# Swapping side chains on a minibinder for a bacterial metal-binding protein

The target is a bacterial metal-binding protein: MSSEHYKFFNHRECEFFPCHKGLEDDEFNCLFCYCPLYFLGDKCGGSFKITGSGVKDCTDCLFPHRKENYEKMMEKIRGFMREEAEKRKKDTEK

The starting minibinder: GPSYAEIQLFAYMRRVHHSLRRGSADLDELRRFLEIGRELGISYADVQRFMMDIAILNRNRDLARAVLRVAEELPEPESEEVRRRLRRYLQ

Structure prediction before any mutation:
Amino acid sequence: MSSEHYKFFNHRECEFFPCHKGLEDDEFNCLFCYCPLYFLGDKCGGSFKITGSGVKDCTDCLFPHRKENYEKMMEKIRGFMREEAEKRKKDTEK
Amino acid sequence: GPSYAEIQLFAYMRRVHHSLRRGSADLDELRRFLEIGRELGISYADVQRFMMDIAILNRNRDLARAVLRVAEELPEPESEEVRRRLRRYLQ
């Protein structure tokens, strides 16, 4: 039987915990601390604002912190890494 | 389960964020974050935007100055946006 412990990390000892409001402390997933989907820009699928200075502000985004979103997070991360690998391969072939 | 490369990416994002949010502004550390990011497939430009956004969102002007110093060391096109935005922020 597979364990699901690797899909969730609750870092209560973090001095910033919880860094987002809107989830119960026991439900807050820290595994994707500072969302790796940051690099997808506006295609990340999360909740963000663009500030007046042009900063992507994810302060209110709970998408990476919800337990049920582990697989969706992994799908997006794997897609990003695959696309970056293809870009590096094409650059090398030129 | 996640691959080794994926685990390294998660650890990287977390380490960079925690280091910079705690107020680290050490130039050698910032340069190392750029190098490690490149090894993981993240461009210098993307890592610089990441560090810049952390500095601005946390209103850490010392960090913003350090990120600008590092951005001034890099090739013009990749770092031009970061340099411009940080100079404006630090005015």

Every structure here, and the effect of every swap, is computed rather than measured.

## Step 1: Arg21Val

After Arg21Val, the binder is predicted to hold the target more loosely than the starting design, which remains the baseline. Arg21, in binder helix 1, rests against the target's Phe16. Valine may be too short to reach that ring, though the variant's placement is too uncertain to tell.

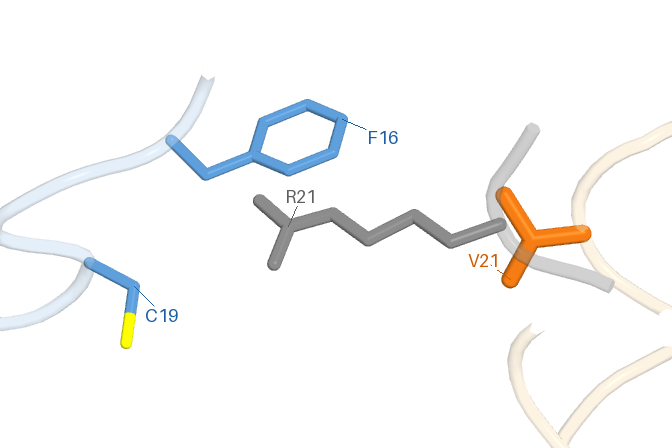
Arg21Val near the target's Phe16 and Cys19, with the old side chain gray, the new one orange and target residues blue. Each close-up shows one of several predicted models, with close polar atoms joined by dashes; the text follows the consensus of the predictions, so the two can differ.

## Step 2: Arg38Tyr, Asp46Leu and Phe50Gln

Relative to the baseline, Arg38Tyr, Asp46Leu and Phe50Gln make a better predicted binder, and all three carry forward. In binder helix 2, Arg38 only grazes the target's Arg88, whereas tyrosine lies against it and adds a backbone hydrogen bond. In helix 3, Leu46 keeps aspartate's contact with the target's Phe39 and also reaches its Phe80. Gln50, like phenylalanine, meets the target's Tyr34, Tyr38 and Phe39.

Removing a positive charge beside an arginine and offering aromatic rings a nonpolar partner could both help, but this step cannot divide the credit.

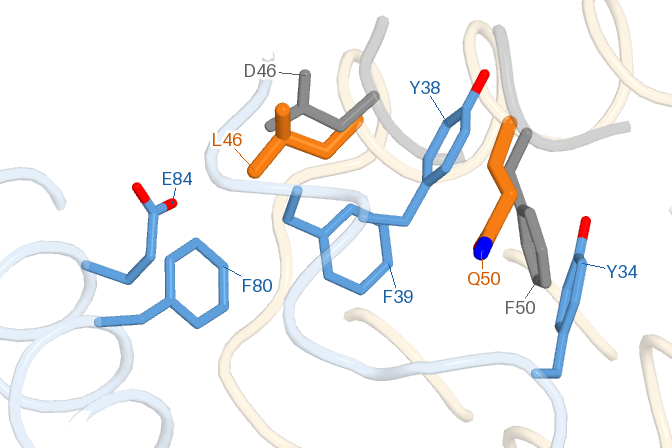
Phe50Gln and Asp46Leu with the target's Tyr34, Tyr38, Phe39 and Phe80.

## Step 3: Glu6Gln

The predicted verdict on Glu6Gln is reduced binding, so glutamate stays. In binder helix 1, Glu6 touches the target's Met74 and forms a salt bridge with its Arg78. Glutamine, similar in size but neutral, keeps only the Met74 contact, suggesting that the charge matters.

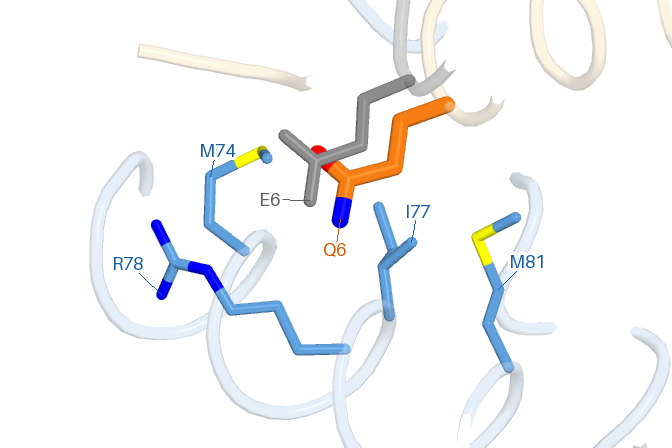
Glu6Gln with the target's Met74, Ile77, Arg78 and Met81.

## Step 4: Pro2Leu, Glu6Tyr and Asp53Lys

With Pro2Leu, Glu6Tyr and Asp53Lys, the binder is expected to grip far more loosely than the baseline, and the swaps are dropped. Beforehand, the binder's loop residue Pro2 touches the target's Tyr6, Glu6 pairs with the target's Arg78, and Asp53 in helix 3 hydrogen-bonds to the target's Tyr38. The variant cannot be placed reliably, so the loss of both acidic partners is only a possible cause.

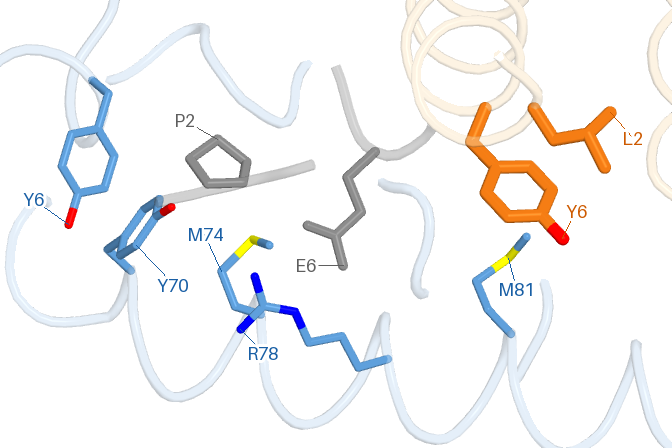
Glu6Tyr and Pro2Leu laid onto the baseline's pose, near the target's Tyr6, Met74 and Arg78.

## Step 5: Met13Phe, Arg14Gly and Leu46Phe

Met13Phe, Arg14Gly and Leu46Phe make a far poorer predicted binder than the baseline, and none is kept. In binder helix 1, Met13 nestles among the target's Tyr34, Pro36 and Phe39, while Arg14 hydrogen-bonds to the backbone of the target's Leu31. Rigid rings at binder positions 13 and 46 might crowd that shared Phe39, and glycine could loosen the helix, but there is no dependable model of the new contacts.

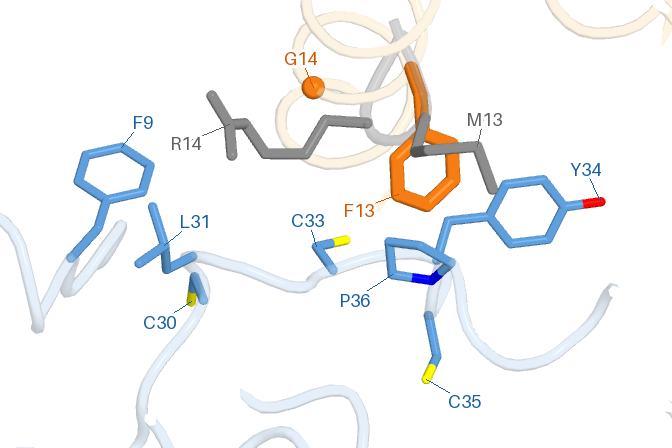
Met13Phe and Arg14Gly laid onto the baseline's pose, near the target's Phe9, Leu31, Tyr34 and Pro36.

## Step 6: Ile42Lys

The computed verdict on Ile42Lys is sharply reduced binding, and the baseline stands. Ile42 leans from a binder loop onto the target's Phe39. Where lysine would settle is unclear, but its charge probably suits this hydrophobic spot poorly.

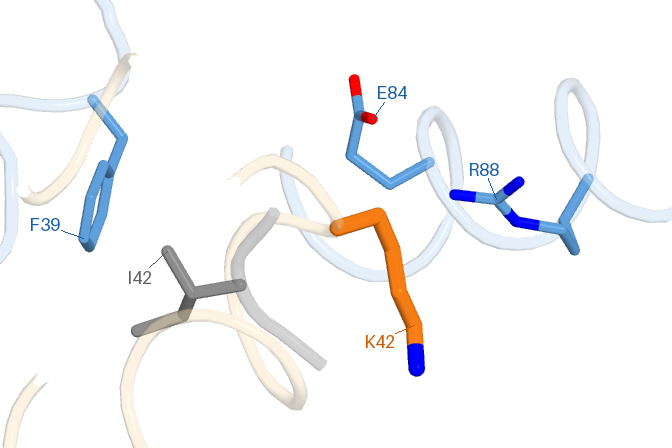
Ile42Lys with the target's Phe39, Glu84 and Arg88.

## Step 7: Ile54Asp

After Ile54Asp, the binder is predicted to hold on more tightly, and it becomes the baseline. Ile54, in binder helix 3, simply touches the target's Tyr34, while aspartate forms a hydrogen bond with it. Giving the tyrosine's hydroxyl an acceptor plausibly explains the gain.

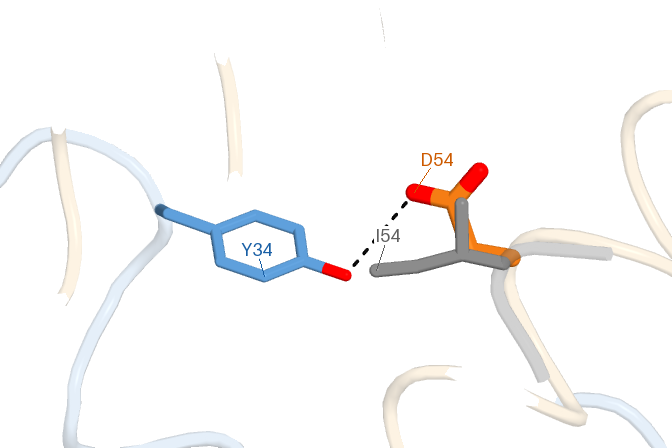
Ile54Asp beside the target's Tyr34.

## Step 8: Met51Leu

Relative to the baseline, Met51Leu makes a better predicted binder and is kept. Met51, in binder helix 3, has no consistent target contact, but leucine settles against the target's Tyr34, as the binder's Leu20 now does too. The branched, less flexible side chain may seat that ring more snugly. Elsewhere, the binder's Phe10 trades the target's Leu31 for Pro36, and the binder's Arg14 moves against Leu31.

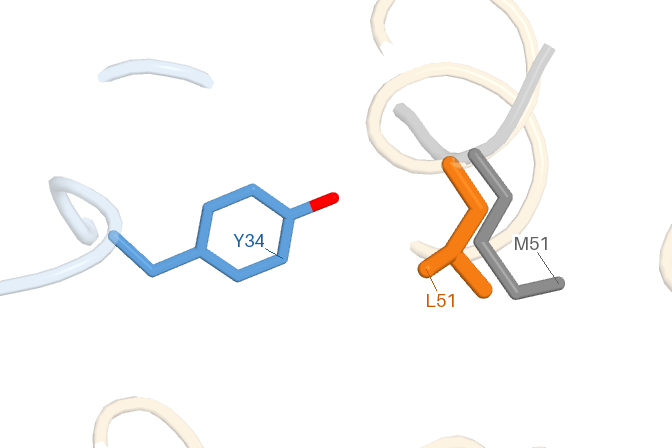
Met51Leu beside the target's Tyr34.

## Step 9: Val47Ala

For Val47Ala, the predicted verdict is reduced binding, so valine stays. Val47, in binder helix 3, presses against the target's Phe39, which alanine hardly reaches. Trimming two methyl groups likely leaves the ring less well covered.

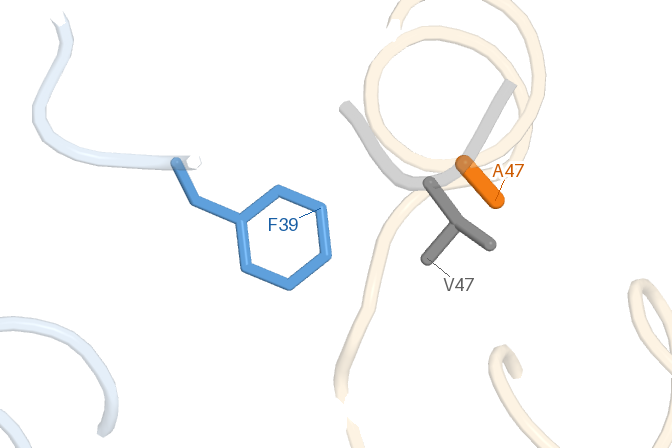
Val47Ala beside the target's Phe39.

## Step 10: Ser19Ala

After Ser19Ala, the modelled hold is looser than the baseline's, and the swap is dropped. Neither residue at this position in binder helix 1 keeps in touch with the target. Contacts shift elsewhere, including the binder's Arg22 leaving the target's Phe16, but they offer no clear explanation.

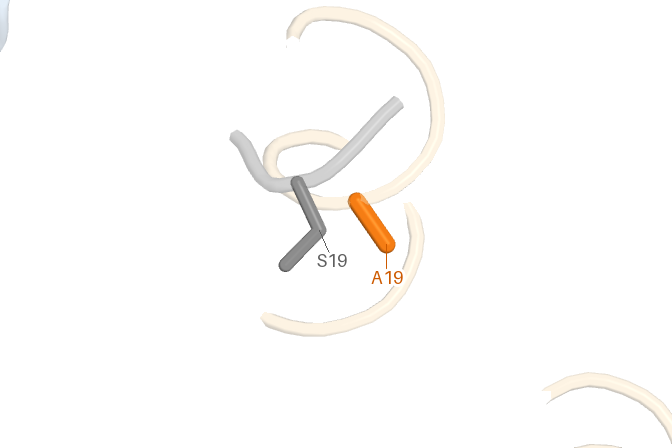
Ser19Ala, with no target residue close enough to draw.

## Step 11: Ala11Val, His18Phe and Tyr38Arg

Against the baseline, Ala11Val, His18Phe and Tyr38Arg make a far poorer predicted binder, and all are discarded. In binder helix 1, position 11 lacks a lasting target contact either way, while Phe18 keeps histidine's contact with the target's Phe16 and adds its Cys14. The binder's Arg38 loses tyrosine's hold on the target's Arg88. That is a likely cost, though this step alone cannot separate the swaps.

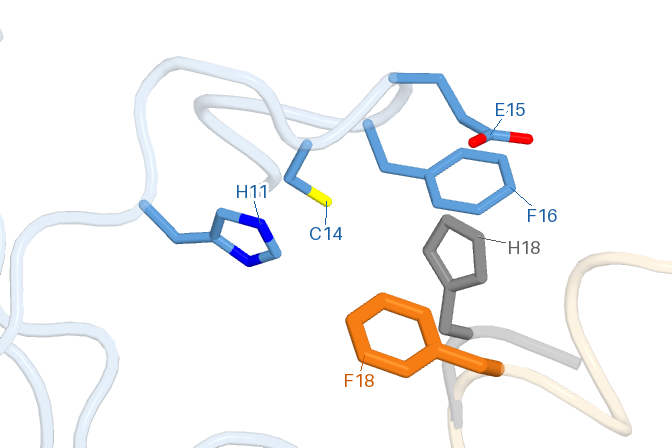
His18Phe with the target's His11, Cys14, Glu15 and Phe16.

## Step 12: Tyr38Arg

The computed verdict on Tyr38Arg alone is greatly reduced binding, so tyrosine stays. The packing and backbone hydrogen bond with the target's Arg88 disappear again, and the two arginines may repel each other. This swap could by itself account for step 11, and it suggests that tyrosine contributes to the gain in step 2.

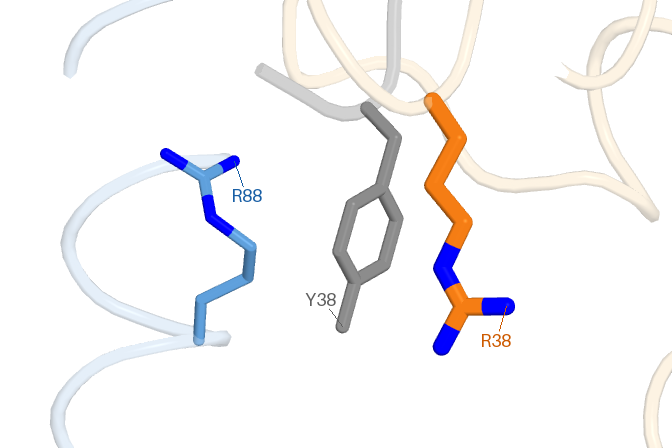
Tyr38Arg beside the target's Arg88.

## Step 13: Glu6Met, Phe10Asp and Tyr38Trp

After Glu6Met, Phe10Asp and Tyr38Trp, the binder is expected to hold on far more loosely, leaving the baseline unchanged. Phe10, in binder helix 1, fills a hydrophobic patch formed by the target's Phe32, Pro36, Met74 and Ile77, where aspartate would probably be costly to bury. Methionine cannot form Glu6's salt bridge, and tryptophan may fit differently from tyrosine. Without a trustworthy placement of the variant, these remain guesses.

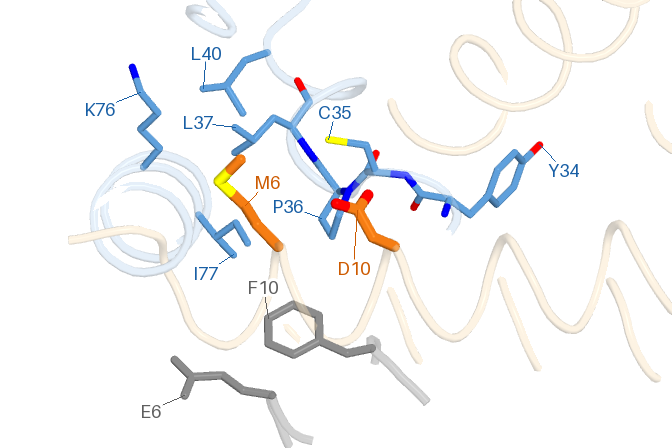
Phe10Asp and Glu6Met laid onto the baseline's pose, near the target's Tyr34, Pro36, Leu37 and Ile77.

## Step 14: Ser3Pro, Phe10Ser and Val47Ile

Ser3Pro, Phe10Ser and Val47Ile make a poorer predicted binder than the baseline and are set aside. In the binder's opening loop, Ser3 brushes the target's Arg78, whereas proline rests on its Met74. Ser10 retains only the target's Phe32 from the hydrophobic patch, and Ile47 merely skims the target's Phe39. Losing Phe10's ring seems the likeliest cause, but it is not tested alone.

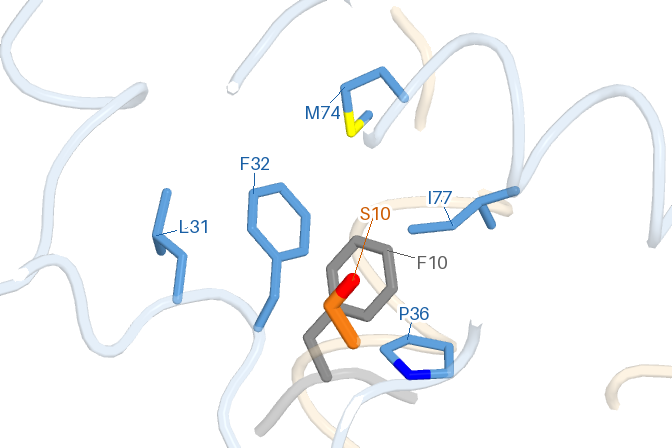
Phe10Ser with the target's Leu31, Phe32, Pro36, Met74 and Ile77.

## Step 15: Leu46Gln

The predicted verdict on Leu46Gln is much weaker binding, so leucine stays. In the baseline, the binder's Leu46 sits against the target's Phe80, while glutamine touches the target's Phe39 instead. A polar amide appears to be a poor substitute for leucine between these rings.

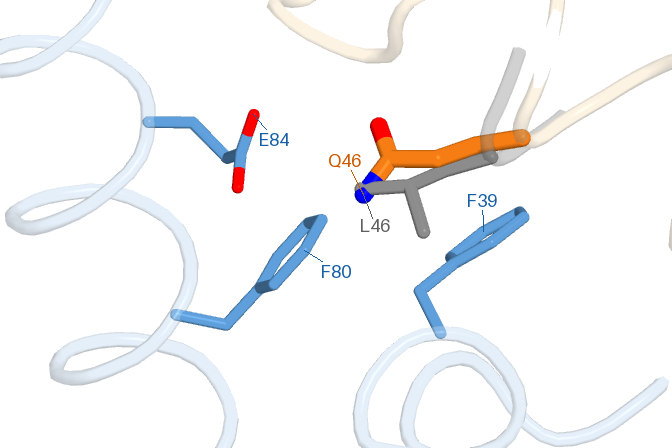
Leu46Gln with the target's Phe39, Phe80 and Glu84.

## Step 16: Phe33Tyr

After Phe33Tyr, the binder is predicted to hold on more loosely than the baseline, and the swap is dropped. Phe33, in binder helix 2, touches the target's Tyr34 and Phe39, but tyrosine maintains neither contact. There may be no room or polar partner for the added hydroxyl.

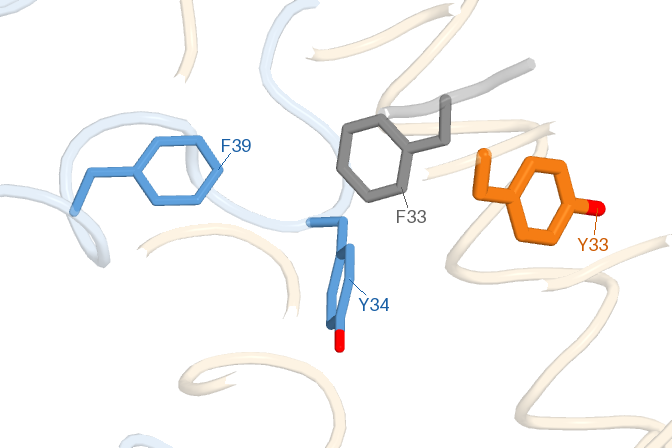
Phe33Tyr with the target's Tyr34 and Phe39.

## The resulting design

The best design overall comes from step 8: GPSYAEIQLFAYMRRVHHSLRRGSADLDELRRFLEIGYELGISYALVQRQLMDDAILNRNRDLARAVLRVAEELPEPESEEVRRRLRRYLQ

It carries Arg38Tyr, Asp46Leu, Phe50Gln, Met51Leu and Ile54Asp. Its interface is confidently modelled, and it is predicted to bind far better than the starting design.

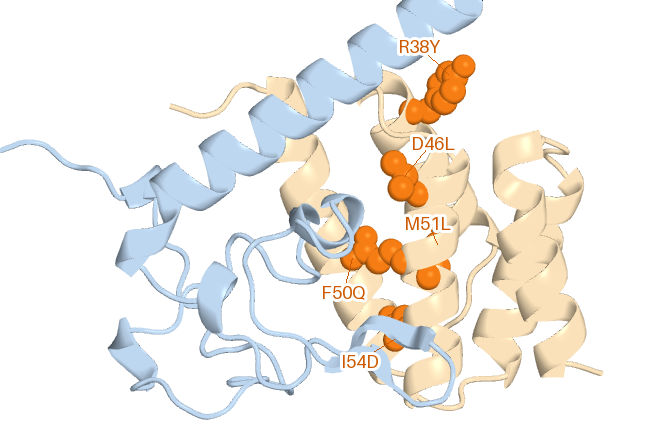
The final complex, with the target pale blue, the binder pale orange and side chains that differ from the start as orange spheres.

## What this target wants

The predictions favor hydrophobic cover for the target's Tyr34, Phe39 and Phe80, supplied by the binder's Phe33, Ile42, Leu46, Val47 and Leu51. The binder's Phe10 and Met13 extend that surface, though they are only changed alongside other residues.

Polar groups are favored where they have a partner: the binder's Glu6 with the target's Arg78, and the binder's Asp54 with the target's Tyr34. Binder position 38 prefers tyrosine to arginine opposite the target's Arg88, and position 21 prefers a long arginine to valine beside the target's Phe16.

The predictions argue against adding charge or polarity at binder positions 33, 42 and 46, shrinking Val47, or neutralizing Glu6. They also favor keeping the binder's Ser19 over alanine, so even a residue without a direct contact may not be free to change.